A leucine near the end of a helix lies at the heart of this site on the reactive intermediate/imine deaminase from Asticcacaulis, the target of a 63-residue minibinder. All structures and outcomes here are computed, so each verdict reflects a predicted interface and not a measured affinity.

Target sequence: MAPTSTTDIAYWPYDFDLPASEAVSTGGILHLSGHIGDDDDGNVPDTLAEQTEQMMRNVAASLKTVGATFDDVFKCRLMLTDIGRLEEVFEIYRLYFKPLCLPVCTTFGISALAYGAQVEIEVSLKNVK

Starting binder: GRSLVRAEVLEEDPETGRATARVELVYGKAEIGDIVEVDLADAVPWPDDDDADARWAIVWVDD

The predicted pose of the binder on its target:
């Protein structure tokens, strides 16, 4: 059996100078870089609820850039600086998915996130056209 | 305060982008079933498709 090699990785770059891609696809799966709840000025809201809404809004914008919607998302990873507040994050997060089509989700606590964020999400989706 | 709602768009004014919507899910004090007026320009649409049979918006509303 001969090995199969693919060189076709698609990259969606950021518009700004960051050492990461906004999205990368390979093998029919599209991976987004992590999102926090920063606004266009790079500020995060004061409250976890507002940060979570802004974070999901930022995910929606990235999904639109790649021609996808939340229905295409099959996996999320949620990182919280205070894991005891996960229920509050989920109460907002669940608004963005159909009830019978929730993605798989791993959640965990971490010591800090960029820009003083309290929550970050990593999203993987089916590659769409 | 404010509530974050997912609401089904009922009637939209295409000239202004304002719409009435019925609340289906809530984070906050707003109640399921409330009719709210929303600015679709400030909302996350769901599904993200203008041709869907039903349209929903995710948006902050005053409560």
């Amino acid at each position: 059996m001969a090995p199969t090699s693919t060189t076709d990785i698609a990259y969606w770059p950021y518009d700004f100078d960051l050492p990461a891609s906004e999205a990368v696809s390979t093998g029919g799966i599209l991976h987004l870089s992590g999102h926090i709840g920063d606004d266009d000025d790079g500020n995060v809201p004061d409250t976890l609820a507002e940060q979570t809404e802004q974070m999901m809004r930022n995910v929606a914008a990235s999904l639109k850039t790649v021609g996808a919607t939340f229905d295409d998302v099959f996996k999320c990873r949620l990182m919280l600086t205070d894991i005891g507040r996960l229920e509050e994050v989920f109460e907002i997060y669940r608004l963005y998915f159909k009830p019978l089509c929730l993605p798989v989700c791993t959640t965990f606590g971490i010591s800090a996130l960029a820009y003083g964020a309290q929550v970050e999400i990593e999203v993987s989706l089916k590659n769409v056209k | 305060g404010r509530s974050l709602v997912r609401a089904e768009v009922l009637e939209e004014d295409p000239e202004t982008g304002r719409a009435t919507a019925r609340v289906e899910l809530v984070y906050g004090k707003a109640e399921i079933g409330d009719i709210v007026e929303v600015d679709l320009a400030d909302a996350v649409p769901w599904p993200d498709d203008d041709d869907a049979d039903a349209r929903w918006a995710i948006v902050w509303v005053d409560d």

The binder lays its strands across the target's helices. Binder L4, L25 and I58 gather around that leucine, target L95, while binder R6 rests against it and hydrogen-bonds to the backbone of target L95 and F97. Binder Y27, W46 and W60 add aromatic contacts, and binder R2 forms a salt bridge with target E50. Every mutation is made in the binder, on the best design so far, called the reference.

The first variant, A43V, is computed to be unfavorable. Binder A43 sits in a loop and only grazes target R57, yet with valine the binder cannot be placed reliably. A branched side chain may suit this loop poorly, and the starting design remains the reference.

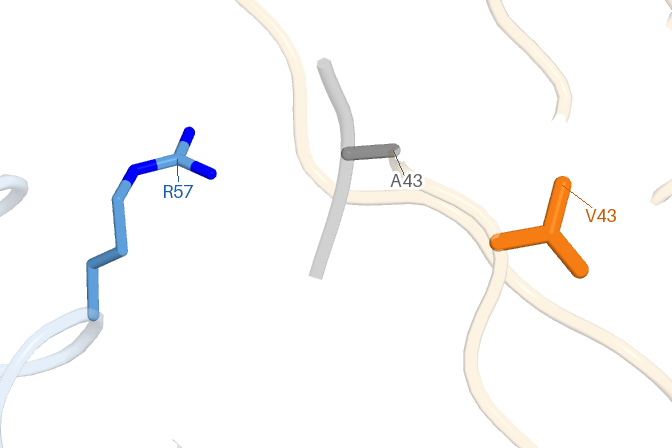
A43V overlaid on the earlier pose beside target R57, with the old side chain gray, the new one orange and target residues blue. Throughout, dashed lines are the polar contacts of just the one model drawn; the text goes by what most predictions agree on, which may be fewer bonds.

With L25M, D49S and I58V, the modelled interface improves. On the second strand, binder L25 touches only target L95, whereas the longer, flexible methionine also reaches target R94. Binder V58 keeps the isoleucine's contacts with target L95 and Y96, and binder position 49 has no lasting contact before or after. Binder W60 loses its packing against target A49 and E50. The methionine's reach is a plausible contributor, though it is not tested alone. All three mutations enter the reference.

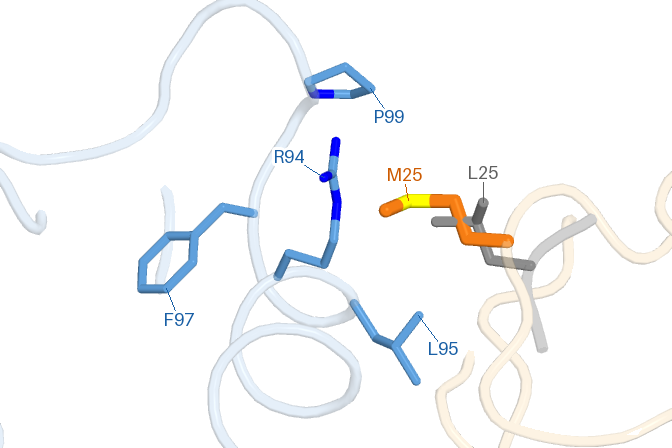
L25M with target R94, L95, F97 and P99.

R6D is predicted to diminish binding sharply. The arginine, on the binder's first strand, lies along target L95 and hydrogen-bonds to its backbone; with aspartate, no dependable complex emerges. Aspartate is short and cannot donate that bond, and its charge probably sits badly near the carbonyls at a helix end. The mutation is dropped.

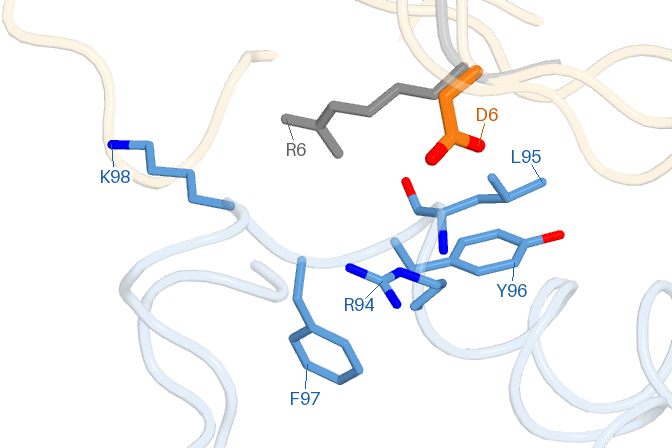
R6D overlaid on the earlier pose, with target R94 through K98.

Together, R6M, M25S and A43D are computed to be highly unfavorable, and the reference stands. The binder's position becomes uncertain. Methionine lacks the arginine's hydrogen-bond donors, serine is probably too small to span target R94 and L95, and aspartate adds charge to the loop near target R57. Their separate effects are unknown.

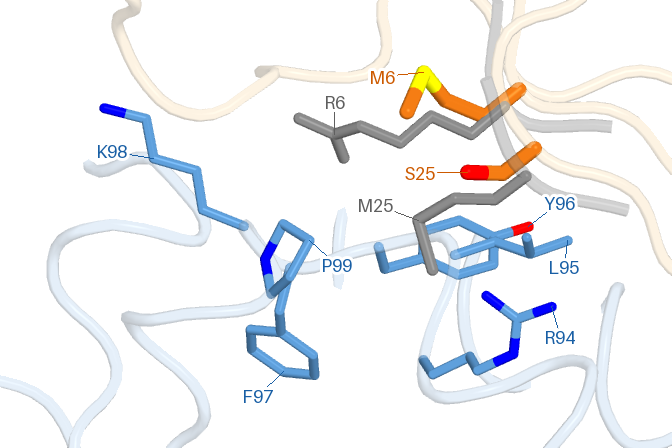
R6M and M25S with target R94 through P99.

The modelled interface deteriorates severely under R6E, D42I and V58M, so none is kept. In the reference, binder R6 bonds to the target L95 backbone, the backbone of binder D42 bonds to target R57, and binder V58 meets target L95 and Y96. The variant has no trustworthy placement. Charge reversal at position 6 is a likely cause, as with aspartate, though the other mutations may contribute.

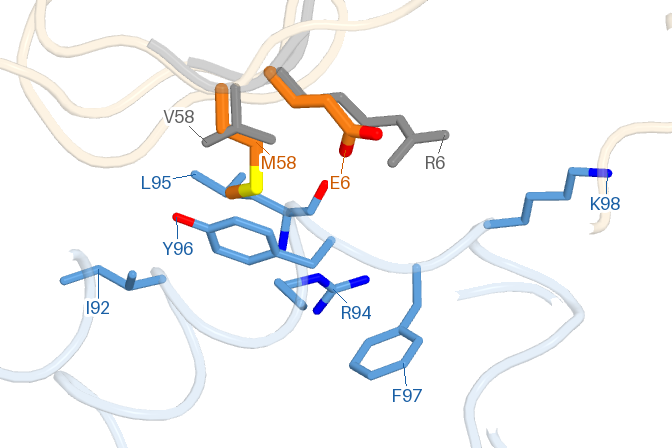
R6E and V58M overlaid on the earlier pose, with target I92 and R94 through K98.

G17R, E31K and A54V are predicted to boost binding greatly. None of these positions, the first in a strand and the others in loops, holds a steady target contact before or after. Elsewhere, binder W46 gains contact with target T69, and binder D48 settles against target K64 in a salt bridge. The effect looks indirect, perhaps through loop shape or a less negative overall charge, and cannot be assigned to one mutation. This variant becomes the reference.

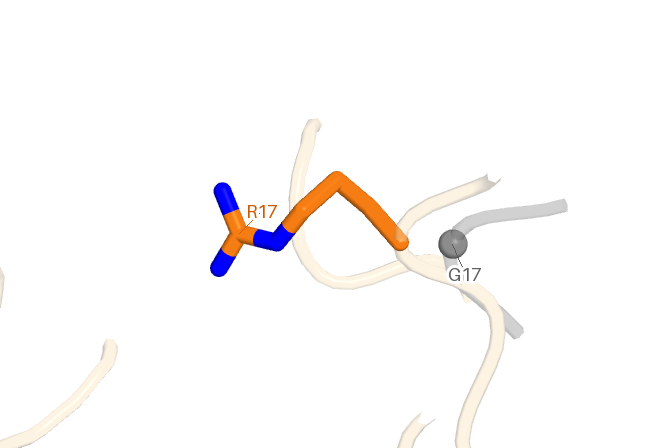
G17R, with no target residue near enough to draw.

The combination of R6Y, A43R and D48E is computed to be strongly unfavorable and is discarded. Each replaced residue engages the target in the reference: binder R6 at L95, binder A43 now through a backbone hydrogen bond to R57, and binder D48 at K64. No reliable arrangement is found afterward. Glutamate preserves the charge at position 48, so the rigid ring at 6 or the bulk at 43 seems more suspect.

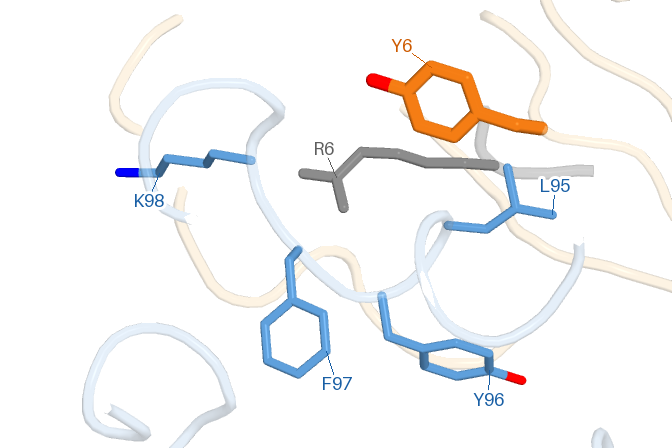
R6Y with target L95, Y96, F97 and K98.

For L4F, D42K and A43S, the modelled interface deteriorates markedly, leaving the reference unchanged. Binder L4 fits among target E53, I92 and L95, and the backbones of binder D42 and A43 bond to target R57. The variant does not dock convincingly. Phenylalanine may crowd the leucine's niche, and lysine may be repelled by target R57.

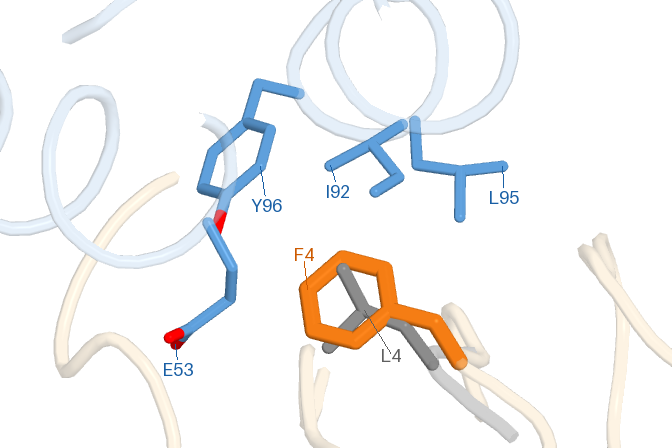
L4F with target E53, I92, L95 and Y96.

I32V is computed to be roughly neutral. Neither side chain at this binder loop position steadily touches the target, which is consistent with the loss of a methyl group mattering little. The reference keeps isoleucine.

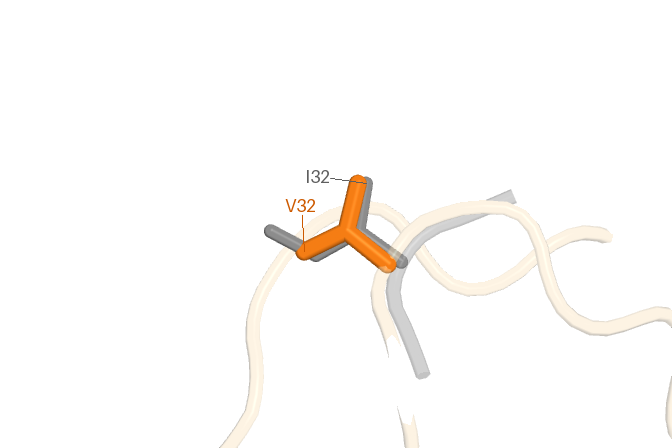
I32V, with no target residue within drawing range.

The modelled interface improves with W56I, which is carried forward. Neither residue at this position on the fifth strand makes a persistent target contact. However, binder W46 gains packing against target F70 and Y96, and binder R55 forms a salt bridge with target D71, while binder Y27 loses its hydrogen bond to target E88. Replacing a bulky ring with a smaller, strand-favoring residue may let neighboring side chains settle closer to the target.

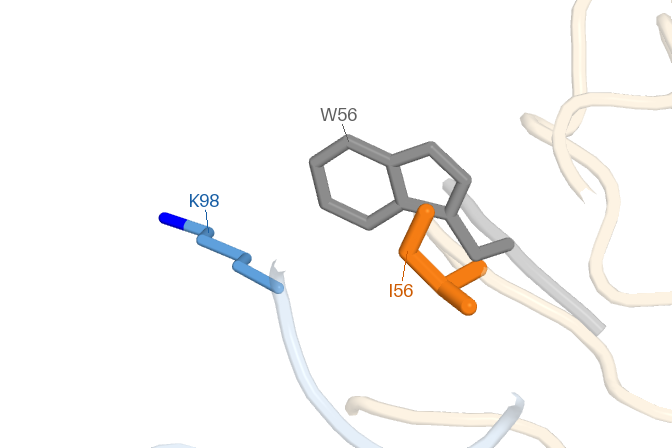
W56I with target K98.

V23I, I32V and D63N leave predicted binding about where it is. The strand position 23 and the loop positions 32 and 63 have no stable target contact in either form, and these conservative mutations are not adopted.

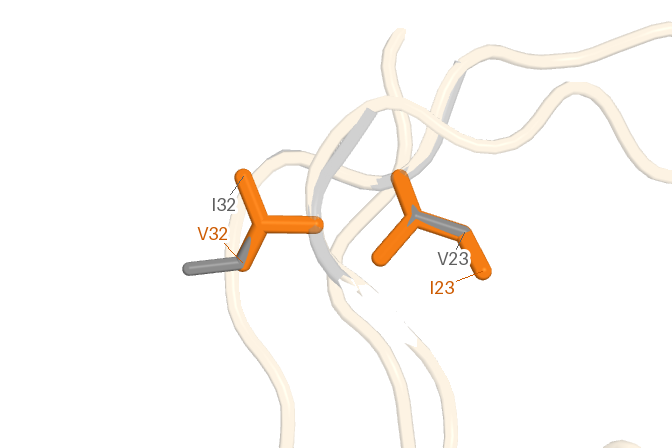
V23I and I32V, with no target residue close enough to show.

On its own, R6N is predicted to diminish binding substantially, so arginine stays. Asparagine still touches target L95 and bonds to its backbone, so the local contacts do not explain the loss. Farther off, binder W46 shifts from target T69 and F70 to F97 and K98, binder A43 loses its bond to target R57, and binder Y27 regains its bond to target E88. The shorter side chain may hold the same backbone only with the binder seated differently.

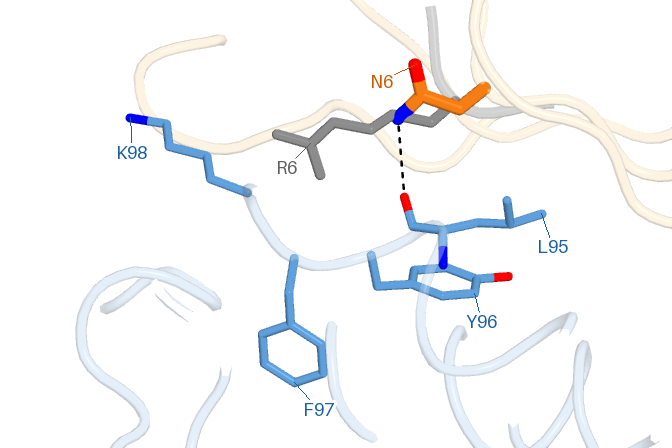
R6N with target L95 through K98.

A variant carrying M25L, P47A and V58T is computed to be very unfavorable and is set aside. Leucine retains target L95 but gives up R94. Threonine keeps target Y96 and trades packing against L95 for a bond to its backbone, while binder position 47 moves its glancing contact from target T69 to D71. Binder Y27 recovers target E88, but the A43 bond to target R57 disappears, as does the packing of W46 with target T69 and of D48 with target K64. The new hydrogen bonds apparently do not repay the lost packing.

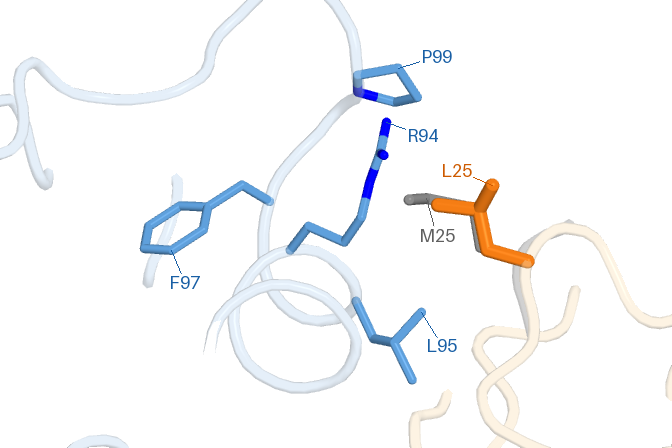
M25L with target R94, L95, F97 and P99.

With R6G, V58M and W60K, the modelled interface deteriorates steeply, and the reference holds. No clear binding geometry remains. Glycine removes the side chain that grips target L95, methionine lengthens the one facing target L95 and Y96, and lysine replaces the ring lying against target E53. Any attraction between that lysine and the glutamate is evidently not enough to compensate.

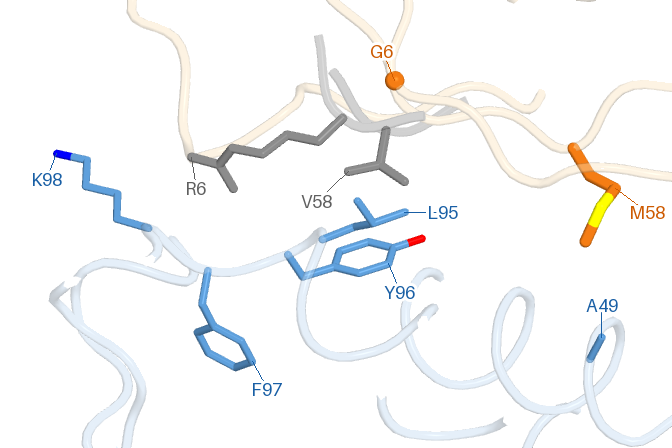
R6G and V58M with target A49 and L95 through K98.

R6Y, M25I and V58I are predicted to diminish binding heavily and are not retained. All three positions border target L95 in the reference, and the variant's placement is unresolved. Isoleucine at 58 is compatible with the starting complex, which points toward the lost arginine, or perhaps a shorter reach from position 25 to target R94.

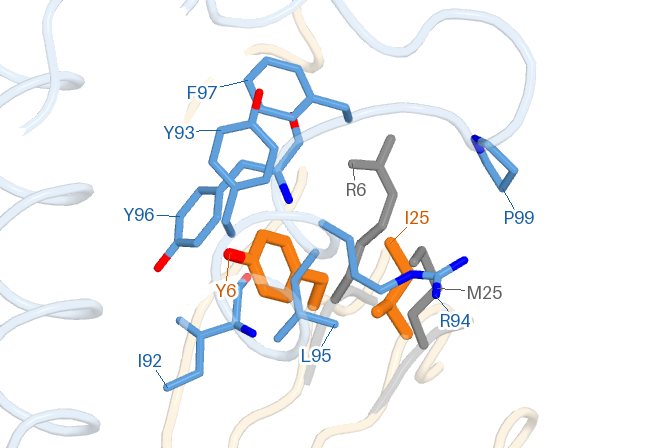
R6Y and M25I overlaid on the earlier pose, with target I92 through F97 and P99.

The set L4F, R6L and Y27F is computed to be deeply unfavorable, and the reference is unchanged. Binder L4 and R6 flank target L95, and binder Y27 covers target A49, E91 and I92; after mutation, no credible pose is found. Leucine cannot supply the arginine's hydrogen bond, and phenylalanine at 4 may again be too large. The effect of removing the tyrosine hydroxyl cannot be separated out.

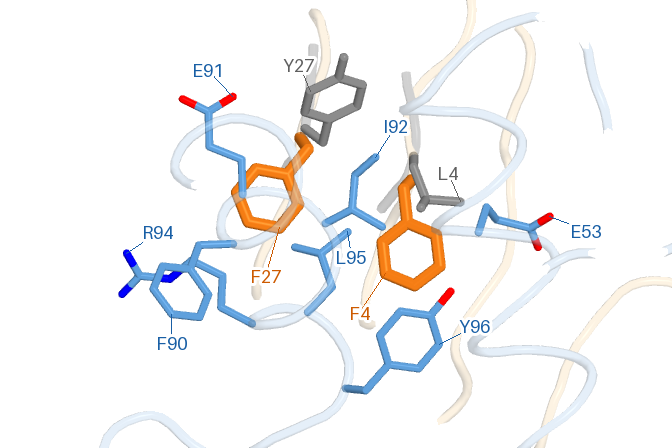
Y27F and L4F overlaid on the earlier pose, with target residues including E53, E91, I92 and L95.

The best design overall is the reference established by W56I, carrying G17R, L25M, E31K, D49S, A54V, W56I and I58V. Its interface is confidently modelled, and its predicted binding is far better than that of the start.

Final binder: GRSLVRAEVLEEDPETRRATARVEMVYGKAKIGDIVEVDLADAVPWPDSDDADVRIAVVWVDD

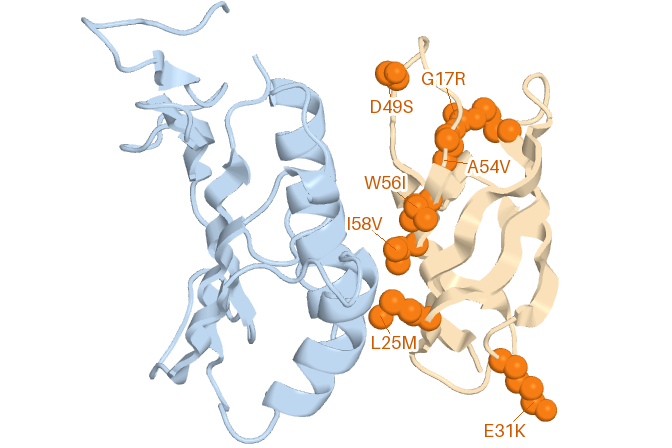
The whole final complex, with the target pale blue, the binder pale orange and side chains that differ from the start as orange spheres.

Against this target, the predictions favor a binder that surrounds target L95 with leucine at 4, methionine at 25 and valine at 58, and holds its backbone with arginine at 6. The arginine has the clearest support: every variant replacing it fares far worse, including the single mutations to aspartate and asparagine. The preferences at 4, 25 and 58 rest on combined mutations and are less certain.

Around this core, the favored design sets aromatic side chains against the target: binder Y27 on target A49, E91 and I92, binder W46 on target T69, F70 and Y96, and binder W60 on target E53. At the rim, binder R2, D48 and R55 pair with the opposite charges of target E50, K64 and D71, and the backbone of binder D42 and A43 holds target R57. The predictions favor keeping alanine at 43 and, more tentatively, avoiding a ring at 4 or polar side chains at 25 and 58. They also reward some changes outside the contact surface, such as isoleucine at 56, that come with fuller packing of binder W46 and new salt bridges at the rim.